# Tuning a nanobody against a PaaI family thioesterase

The target is a PaaI family thioesterase from Gammaproteobacteria. The site combines a largely nonpolar stretch of helix with neighbouring strands and loops.

Target sequence: MGVAITGLADREIRAELAIQRHHIAPNGYLHAGTVVTLADTACGYGCVAHLPEGATGFTTIELKSNFVGTAREGTIDCVARAQHLGRTTQLWDAVISHKDTGRTIALFRCTQLVIRPPEPGA

Starting nanobody: EVQLVESGGGLVQAGGSLRLSCAASGSDSTPDLQRWYRQAPGKQRELVASILNVGVTKYVDSVKGRFTISRDNAENTLYLQMNSLKPEDTAVYYCWDLLNYRGGSAYWGQGTQVTVSS

Here is the predicted structure of the unmutated complex.
């Protein structure tokens, strides 16, 4: 919780999270899991908004995050952009940044499997 | 059983406005995703507008600035406000709800005709 979706456009979704004490790891910096939660949530909403006709859901089959910075306070932003919107898969890239400083915190990519209902009857 | 009923279609002169409604019954939850589609005679159905349960929206380029998708949670009703209507907006308009993307529950409305005369 704590993720707010702030924008949706063609092939793009934006989100943010205000850092709270429970988001901080024992070393005094933002927990890596919080960053992943923000990015994965944003990409999920992006995927749902861009589901092709006939699709009724998705599941994530792979995600990866490379952490290149951190934060202790303030707000982190996520801008997620679709790299591939296929019939059966979507690929989303996200950049997570500290809102006030503009510093990059993580680079994130995920692959979702697009789910369609089974054919009725035979 | 969830049922979706569109209303508000009709005949209108170019430049006019209509508001379409889609009333849902059989569910109290806000759908994860709601959309308006349209299908003109002899053409494939096309996406017009989408709204997520968190309120953000997306439109096809041909209707941006003219159409507005919105939702009234208290009445469980989806709307499409259509302004500055053009003859090429003539189509049957359908609402579509995805109740829960994890459960795959999606429902179509029956459609309502919009005709824009020149």

Numbering runs sequentially along each chain, without an antibody scheme. All structures and outcomes here came from prediction, not from lab measurement.

Initially, the nanobody's Leu33 (CDR1), Leu52 (CDR2) and Tyr101 (CDR3) gathered around the target's helical Val48. Its Arg35 hydrogen-bonded to the backbone of target Ala49 and Leu51, and framework Arg45 formed a salt bridge with target Glu53.

Each trial altered the best design so far, the template. Replacements always refer to the nanobody, and the target's residues are marked as such.

## Trial 1: Arg35→Lys + Leu52→Ile + Thr57→Ile

Predicted affinity fell sharply, and no reliable binding arrangement emerged. Lysine lacks arginine's forked hydrogen-bonding tip, while isoleucine branches earlier than Leu52, which had nestled against target Tyr45, Val48 and Ala49. Either change might have spoiled the fit. Thr57 had been peripheral.

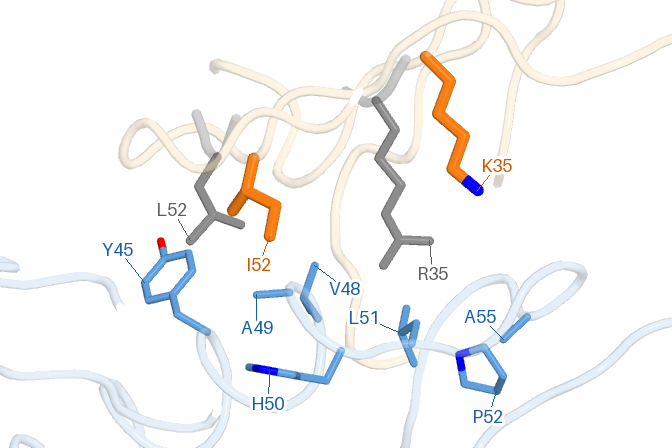
Leu52→Ile and Arg35→Lys near target Tyr45, Val48, Ala49 and Leu51, with old side chains gray, new ones orange and target residues blue. Dashes in these pictures mark polar contacts in a single prediction; a bond that most other predictions lack is treated as absent in the text.

## Trial 2: Leu33→Phe + Tyr101→Met

This pair underperformed in silico. Phe33 extended its reach to target Ala49, and Met101 added target Tyr45 and a backbone hydrogen bond with target Phe58. However, Leu52 lost target Val48 and Ala49, and Arg35 its bond to the latter, perhaps through crowding.

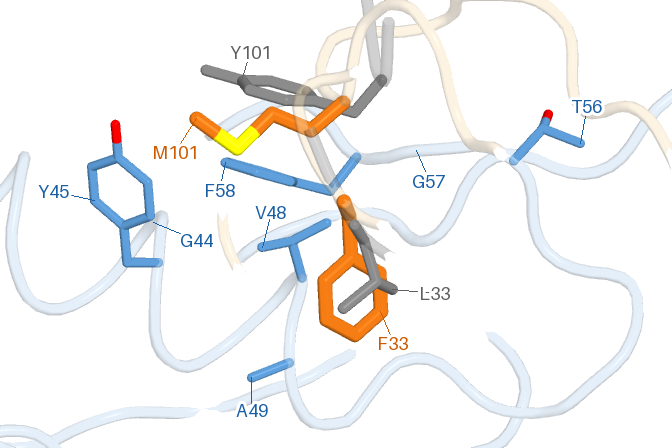
Tyr101→Met and Leu33→Phe beside target Tyr45, Val48, Ala49 and Phe58.

## Trial 3: Gln34→Ser + Ala106→Asp

Predicted affinity increased, making this the template. In CDR3, Asp106 settled against target Thr56, which alanine had only grazed, and a small polar side chain plausibly suits that threonine. Position 34 made no lasting contact either way, though it may have helped indirectly.

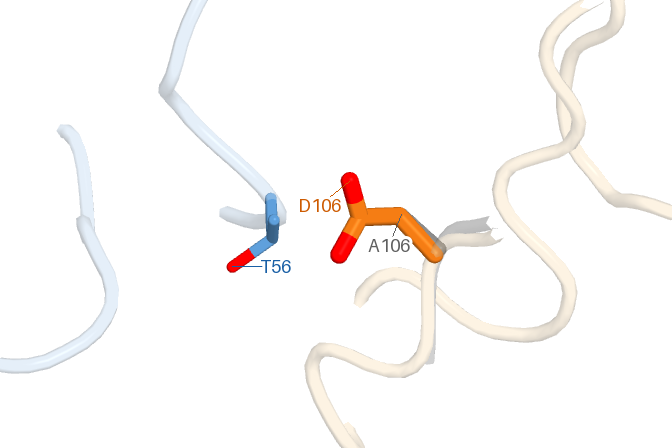
Ala106→Asp next to target Thr56.

## Trial 4: Leu33→Asp + Leu52→Ile + Tyr101→Phe

These were predicted to be severely damaging, leaving no dependable model of the complex. All three original residues had touched target Val48. Burying aspartate's charge there would be costly, but Ile52 had also featured in trial 1, so the cause remained open.

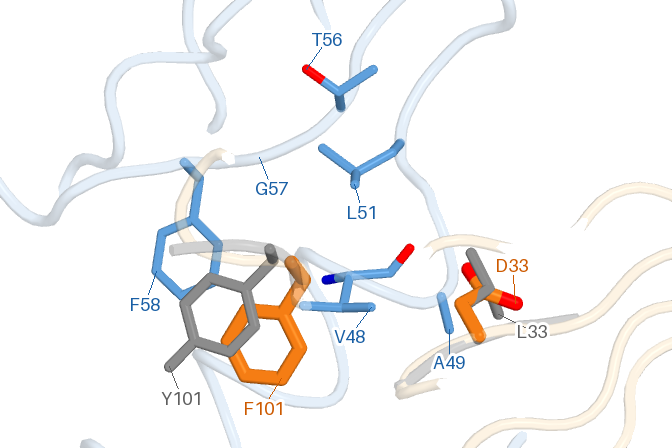
Tyr101→Phe and Leu33→Asp overlaid on the template's pose, near target Val48, Ala49 and Phe58.

## Trial 5: Asn53→Asp

The replacement was predicted to be tolerated, and the template stayed. Both side chains merely brushed target Tyr45, suggesting that charge mattered little at this edge of CDR2.

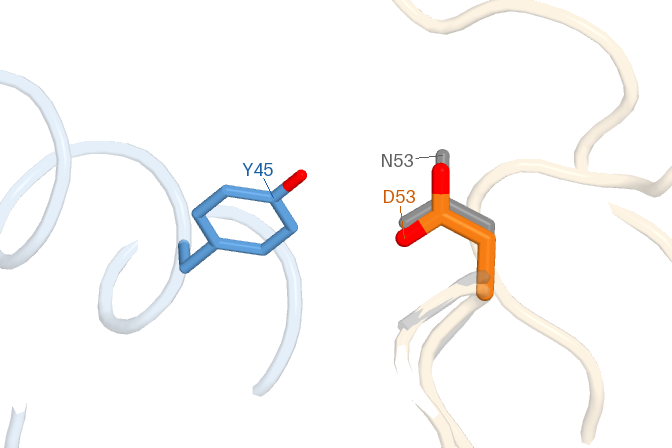
Asn53→Asp beside target Tyr45.

## Trial 6: Asn53→Asp + Val56→Ala + Asn100→Leu

The trio outperformed the template in silico and replaced it. Ala56 kept target Leu8 but gave up target Ile5 and Gly7, while Leu52 gained target Leu8, perhaps using the freed space. Leu100 skimmed target Val48 and Gly57 as well as Thr56, and Tyr101 lost its packing. Since Asp53 alone had been neutral, the gain probably involved one or both of the others.

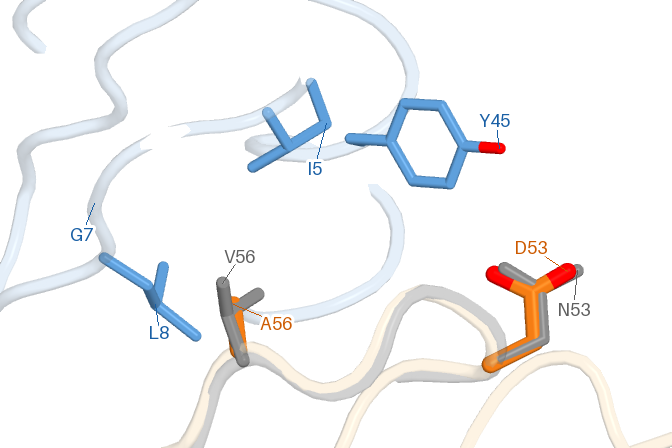
Val56→Ala and Asn53→Asp near target Ile5, Gly7, Leu8 and Tyr45.

## Trial 7: Leu33→Met + Lys58→Gln + Gly104→Ser

Predicted affinity decreased. In CDR2, Gln58 traded target His50 for Ala9, and Met33 slipped off target Val48, while Ser104 stayed marginal. Leu100 packed more closely, but that apparently could not offset losing the Arg45 salt bridge and Arg35's bond to target Leu51.

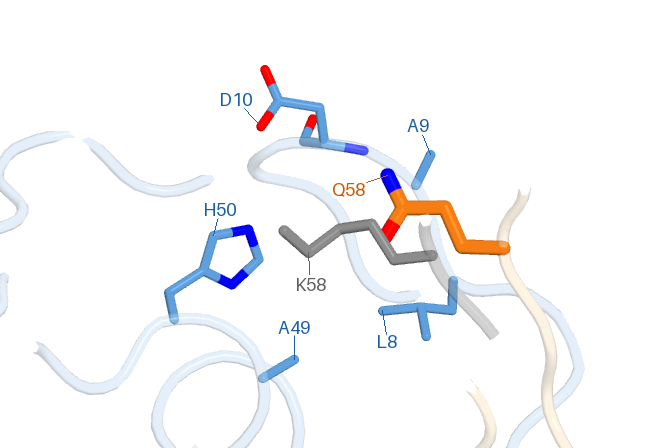
Lys58→Gln among target Leu8, Ala9 and His50.

## Trial 8: Trp96→Leu

This single change underperformed badly in silico. Trp96, at the base of CDR3, had only grazed target Ala55. With leucine, which met target Thr56, the nanobody shifted: Arg35 rearranged its hydrogen bonds, the Arg45 salt bridge broke and Val54 left target Ile5. The tryptophan's bulk probably supported the binding orientation.

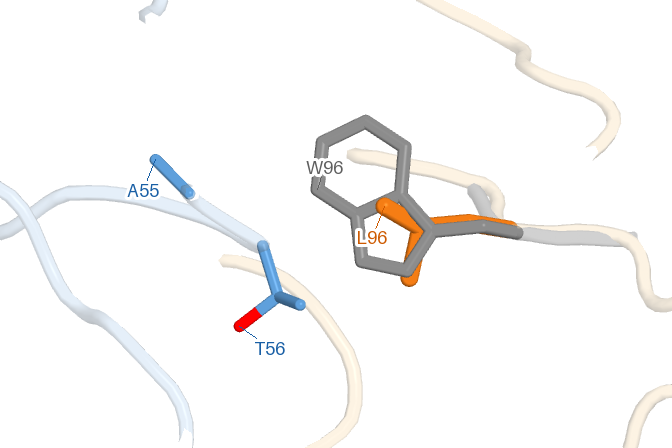
Trp96→Leu near target Ala55 and Thr56, with the template overlaid on the variant's pose.

## Trial 9: Lys58→Leu

Leucine was predicted to be advantageous and was carried forward. It kept lysine's contacts with target Leu8 and His50 and added target Ala9. This patch seemed to favor a compact hydrocarbon over a long, charged side chain.

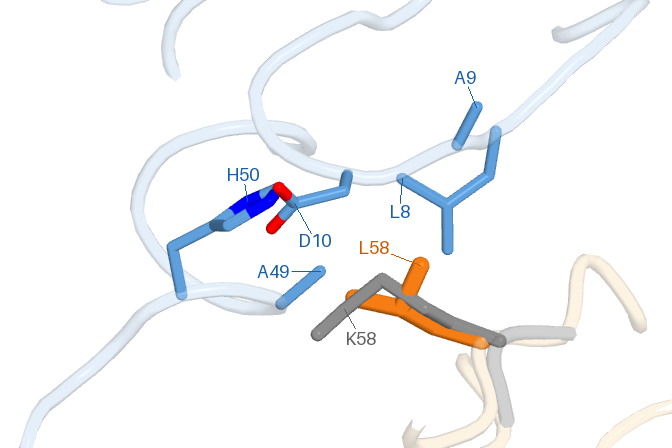
Lys58→Leu beside target Leu8, Ala9 and His50.

## Trial 10: Leu98→Phe + Gly103→Ser

A large decrease in predicted affinity followed these CDR3 changes. Phe98 spread from target Thr56 onto Leu51 and Ala55, while Ser103 made no lasting contact. The ring may have pried the partners apart, since the Arg45 salt bridge, Arg35's bond to target Leu51 and Leu58's contact with target His50 disappeared.

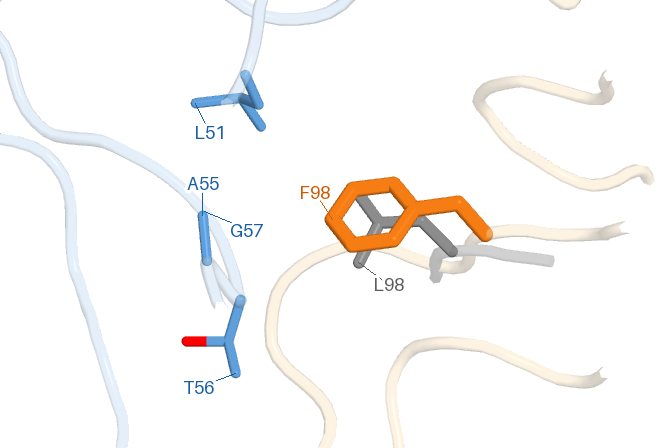
Leu98→Phe near target Leu51, Ala55 and Thr56.

## Trial 11: Asp32→Met + Thr57→Tyr + Trp96→Phe

The variant underperformed in silico. Met32 gave CDR1 new packing against target Tyr45 and Val48, and Tyr57 remained peripheral. Phe96 made no stable contact, and Leu58 lost target His50. Shrinking the tryptophan was again a suspect, though not isolated here.

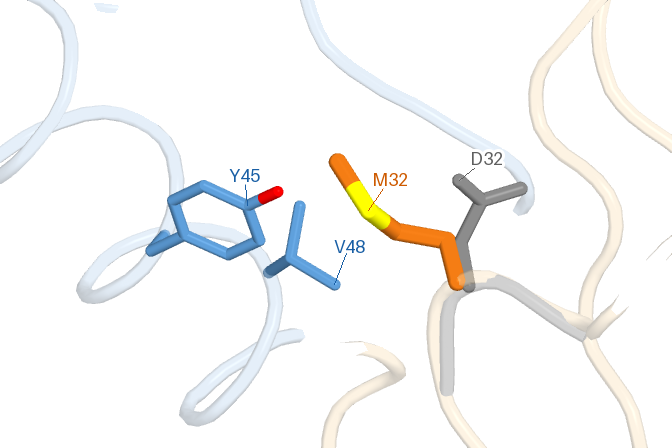
Asp32→Met beside target Tyr45 and Val48.

## Trial 12: Asp32→Trp + Leu33→His + Asp53→Glu

Predicted affinity dropped steeply. Trp32 reached target Val48 and Phe58, His33 hydrogen-bonded to the target's Val48 backbone, and the nanobody's Glu53 stayed marginal. Only Leu58's contact with target His50 was lost, so the contacts hardly explained so large a drop.

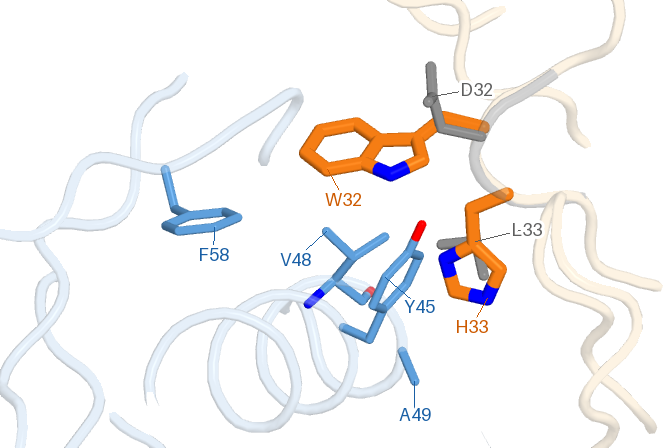
Leu33→His and Asp32→Trp near target Val48, Ala49 and Phe58.

## Trial 13: Leu58→Phe

Phenylalanine was predicted to be damaging. It retained target Leu8 and Ala9 but exchanged target His50 for Asp10, while Leu52 lost target Val48. Hydrophobicity alone was apparently insufficient, and the flat ring may have fitted less well than leucine.

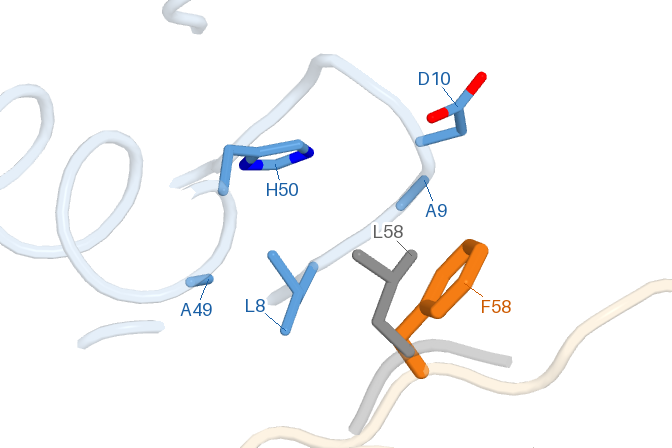
Leu58→Phe among target Leu8, Ala9, Asp10 and His50.

## Trial 14: Leu58→Asp + Gly103→Ile + Asp106→Asn

This set underperformed heavily in silico. Asp58 left target His50 and bonded to the backbone of target Asp10, potentially bringing like charges together. Asn106 swapped packing on target Thr56 for a bond to the target's Ala55 backbone, and Ile103 found no stable partner. Tyr101 gained hydrogen bonds, but the Arg45 salt bridge and Arg35's bond to target Leu51 broke.

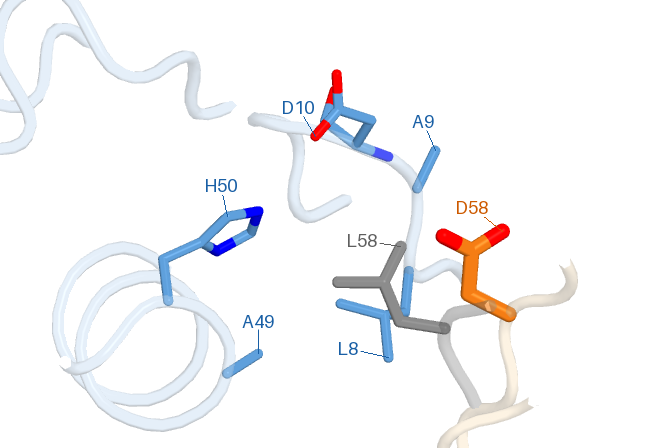
Leu58→Asp near target Leu8, Ala9, Asp10 and His50.

## Trial 15: Asp53→Asn + Leu99→Phe + Ser105→Thr

Predicted affinity was essentially unchanged, so the template stood. Position 53 still only brushed target Tyr45, echoing trial 5, and neither CDR3 position engaged the target consistently before or after.

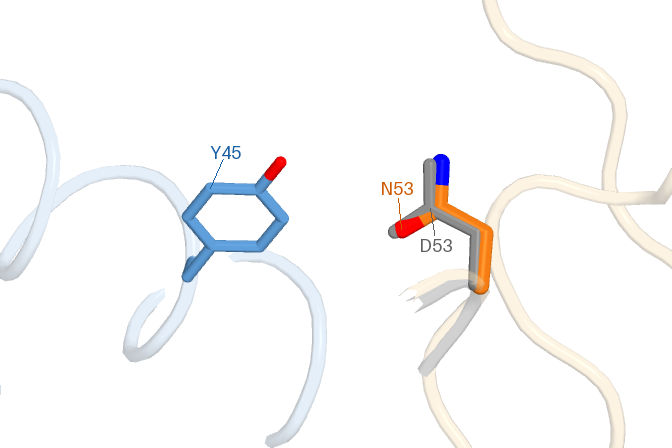
Asp53→Asn next to target Tyr45.

## Trial 16: Thr57→Phe + Leu58→Phe

Together these lowered predicted affinity. As in trial 13, the nanobody's Phe58 touched target Asp10 instead of His50. Phe57, like threonine, only skimmed target Leu8 and brought no apparent rescue, while Ala56 lost that same contact.

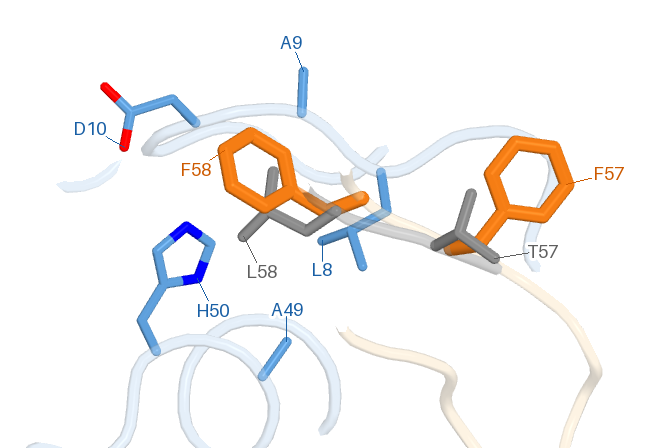
Leu58→Phe and Thr57→Phe near target Leu8, Asp10 and His50.

## Trial 17: Asp32→Ile + Leu52→Tyr + Gly104→Arg

The combination was predicted to be highly damaging, and no trustworthy complex formed. Leu52 had sat among target Leu8, Tyr45, Val48 and Ala49, a nonpolar nook probably too tight for tyrosine. Positions 32 and 104 had been peripheral, but could also have contributed.

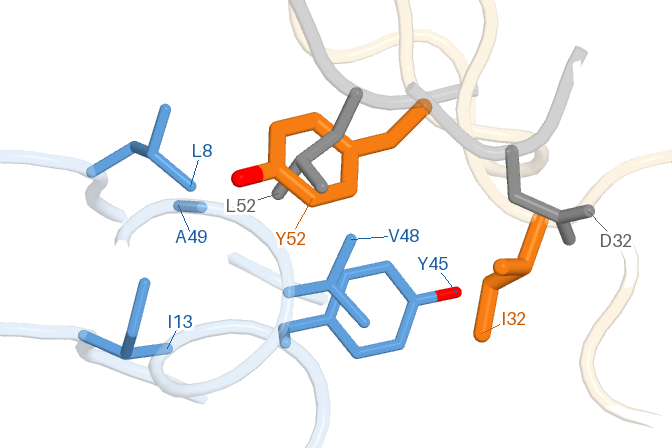
Leu52→Tyr and Asp32→Ile near target Leu8, Tyr45, Val48 and Ala49.

## Trial 18: Leu33→Pro + Ser50→Ala + Thr57→Ile

Predicted affinity plunged, with no credible docking. Proline removed the leucine that had rested on target Val48 and may have distorted the CDR1 backbone. Ser50 and Thr57 had only brushed target Ala49 and Leu8, respectively, though their replacements could not be excluded as causes.

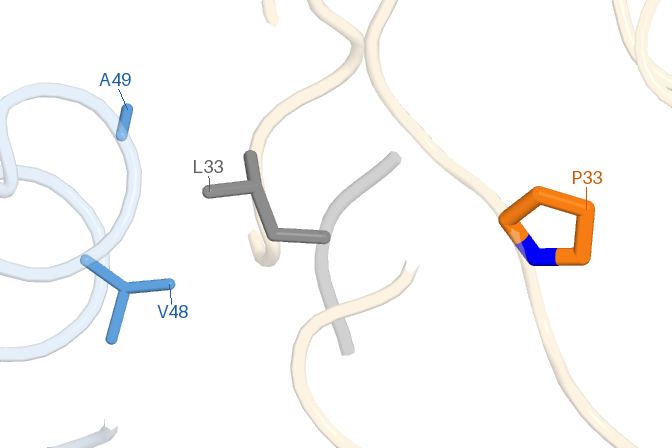
Leu33→Pro overlaid on the template's pose, beside target Val48 and Ala49.

## Trial 19: Asp53→His + Ala56→Ile

These CDR2 changes greatly underperformed in silico. His53 packed against target Tyr45, and Ile56 reached beyond target Leu8 to Ile5 and Tyr45, while Leu58 lost target Ala9. Consistent with trial 6, extra bulk here may have kept the loop from seating well.

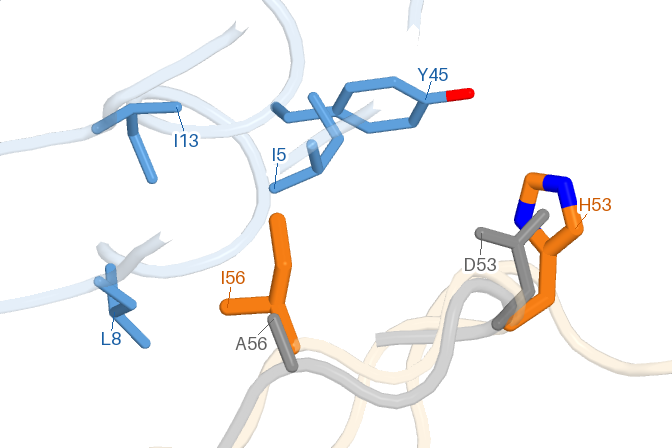
Ala56→Ile and Asp53→His near target Ile5, Leu8 and Tyr45.

## The resulting design

The best design came from trial 9 and carried Gln34→Ser + Asn53→Asp + Val56→Ala + Lys58→Leu + Asn100→Leu + Ala106→Asp. It far outperformed the starting nanobody in silico, with a confidently modelled interface.

Final sequence: EVQLVESGGGLVQAGGSLRLSCAASGSDSTPDLSRWYRQAPGKQRELVASILDVGATLYVDSVKGRFTISRDNAENTLYLQMNSLKPEDTAVYYCWDLLLYRGGSDYWGQGTQVTVSS

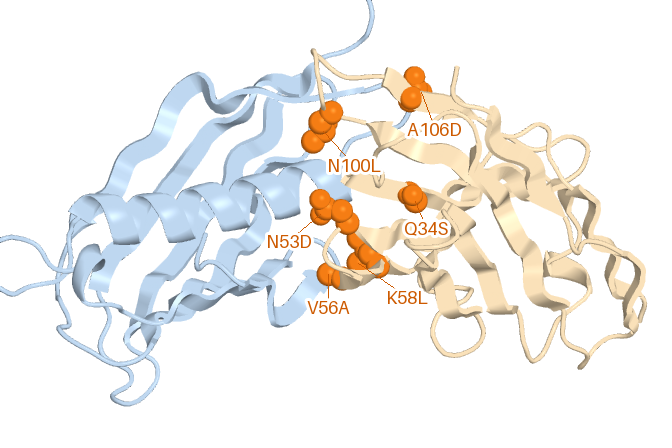
The final complex, with the target pale blue, the nanobody pale orange and side chains that differ from the start as orange spheres.

## What this target wants

The predictions favored medium-sized aliphatic side chains on the target's nonpolar patch: Leu33 against target Val48, Leu52 between target Leu8 and the helix, and Val54 against target Ile5 and Tyr45. Leucine at 58, spanning target Leu8, Ala9 and His50, had the clearest support. Every variant altering Leu33 or Leu52 fared worse, though always with other replacements present.

The favored design also kept Arg35 for the target's backbone, Arg45 for target Glu53, and Leu98 and Asp106 against target Thr56. A small residue at 56 appeared helpful, while 53 accepted asparagine or aspartate.

The predictions argued against shrinking Trp96, placing an aromatic ring at 58 and, less certainly, enlarging 52, 56 or 98. Added contacts did not pay when they came at the expense of the arginine anchors or the packing on target His50.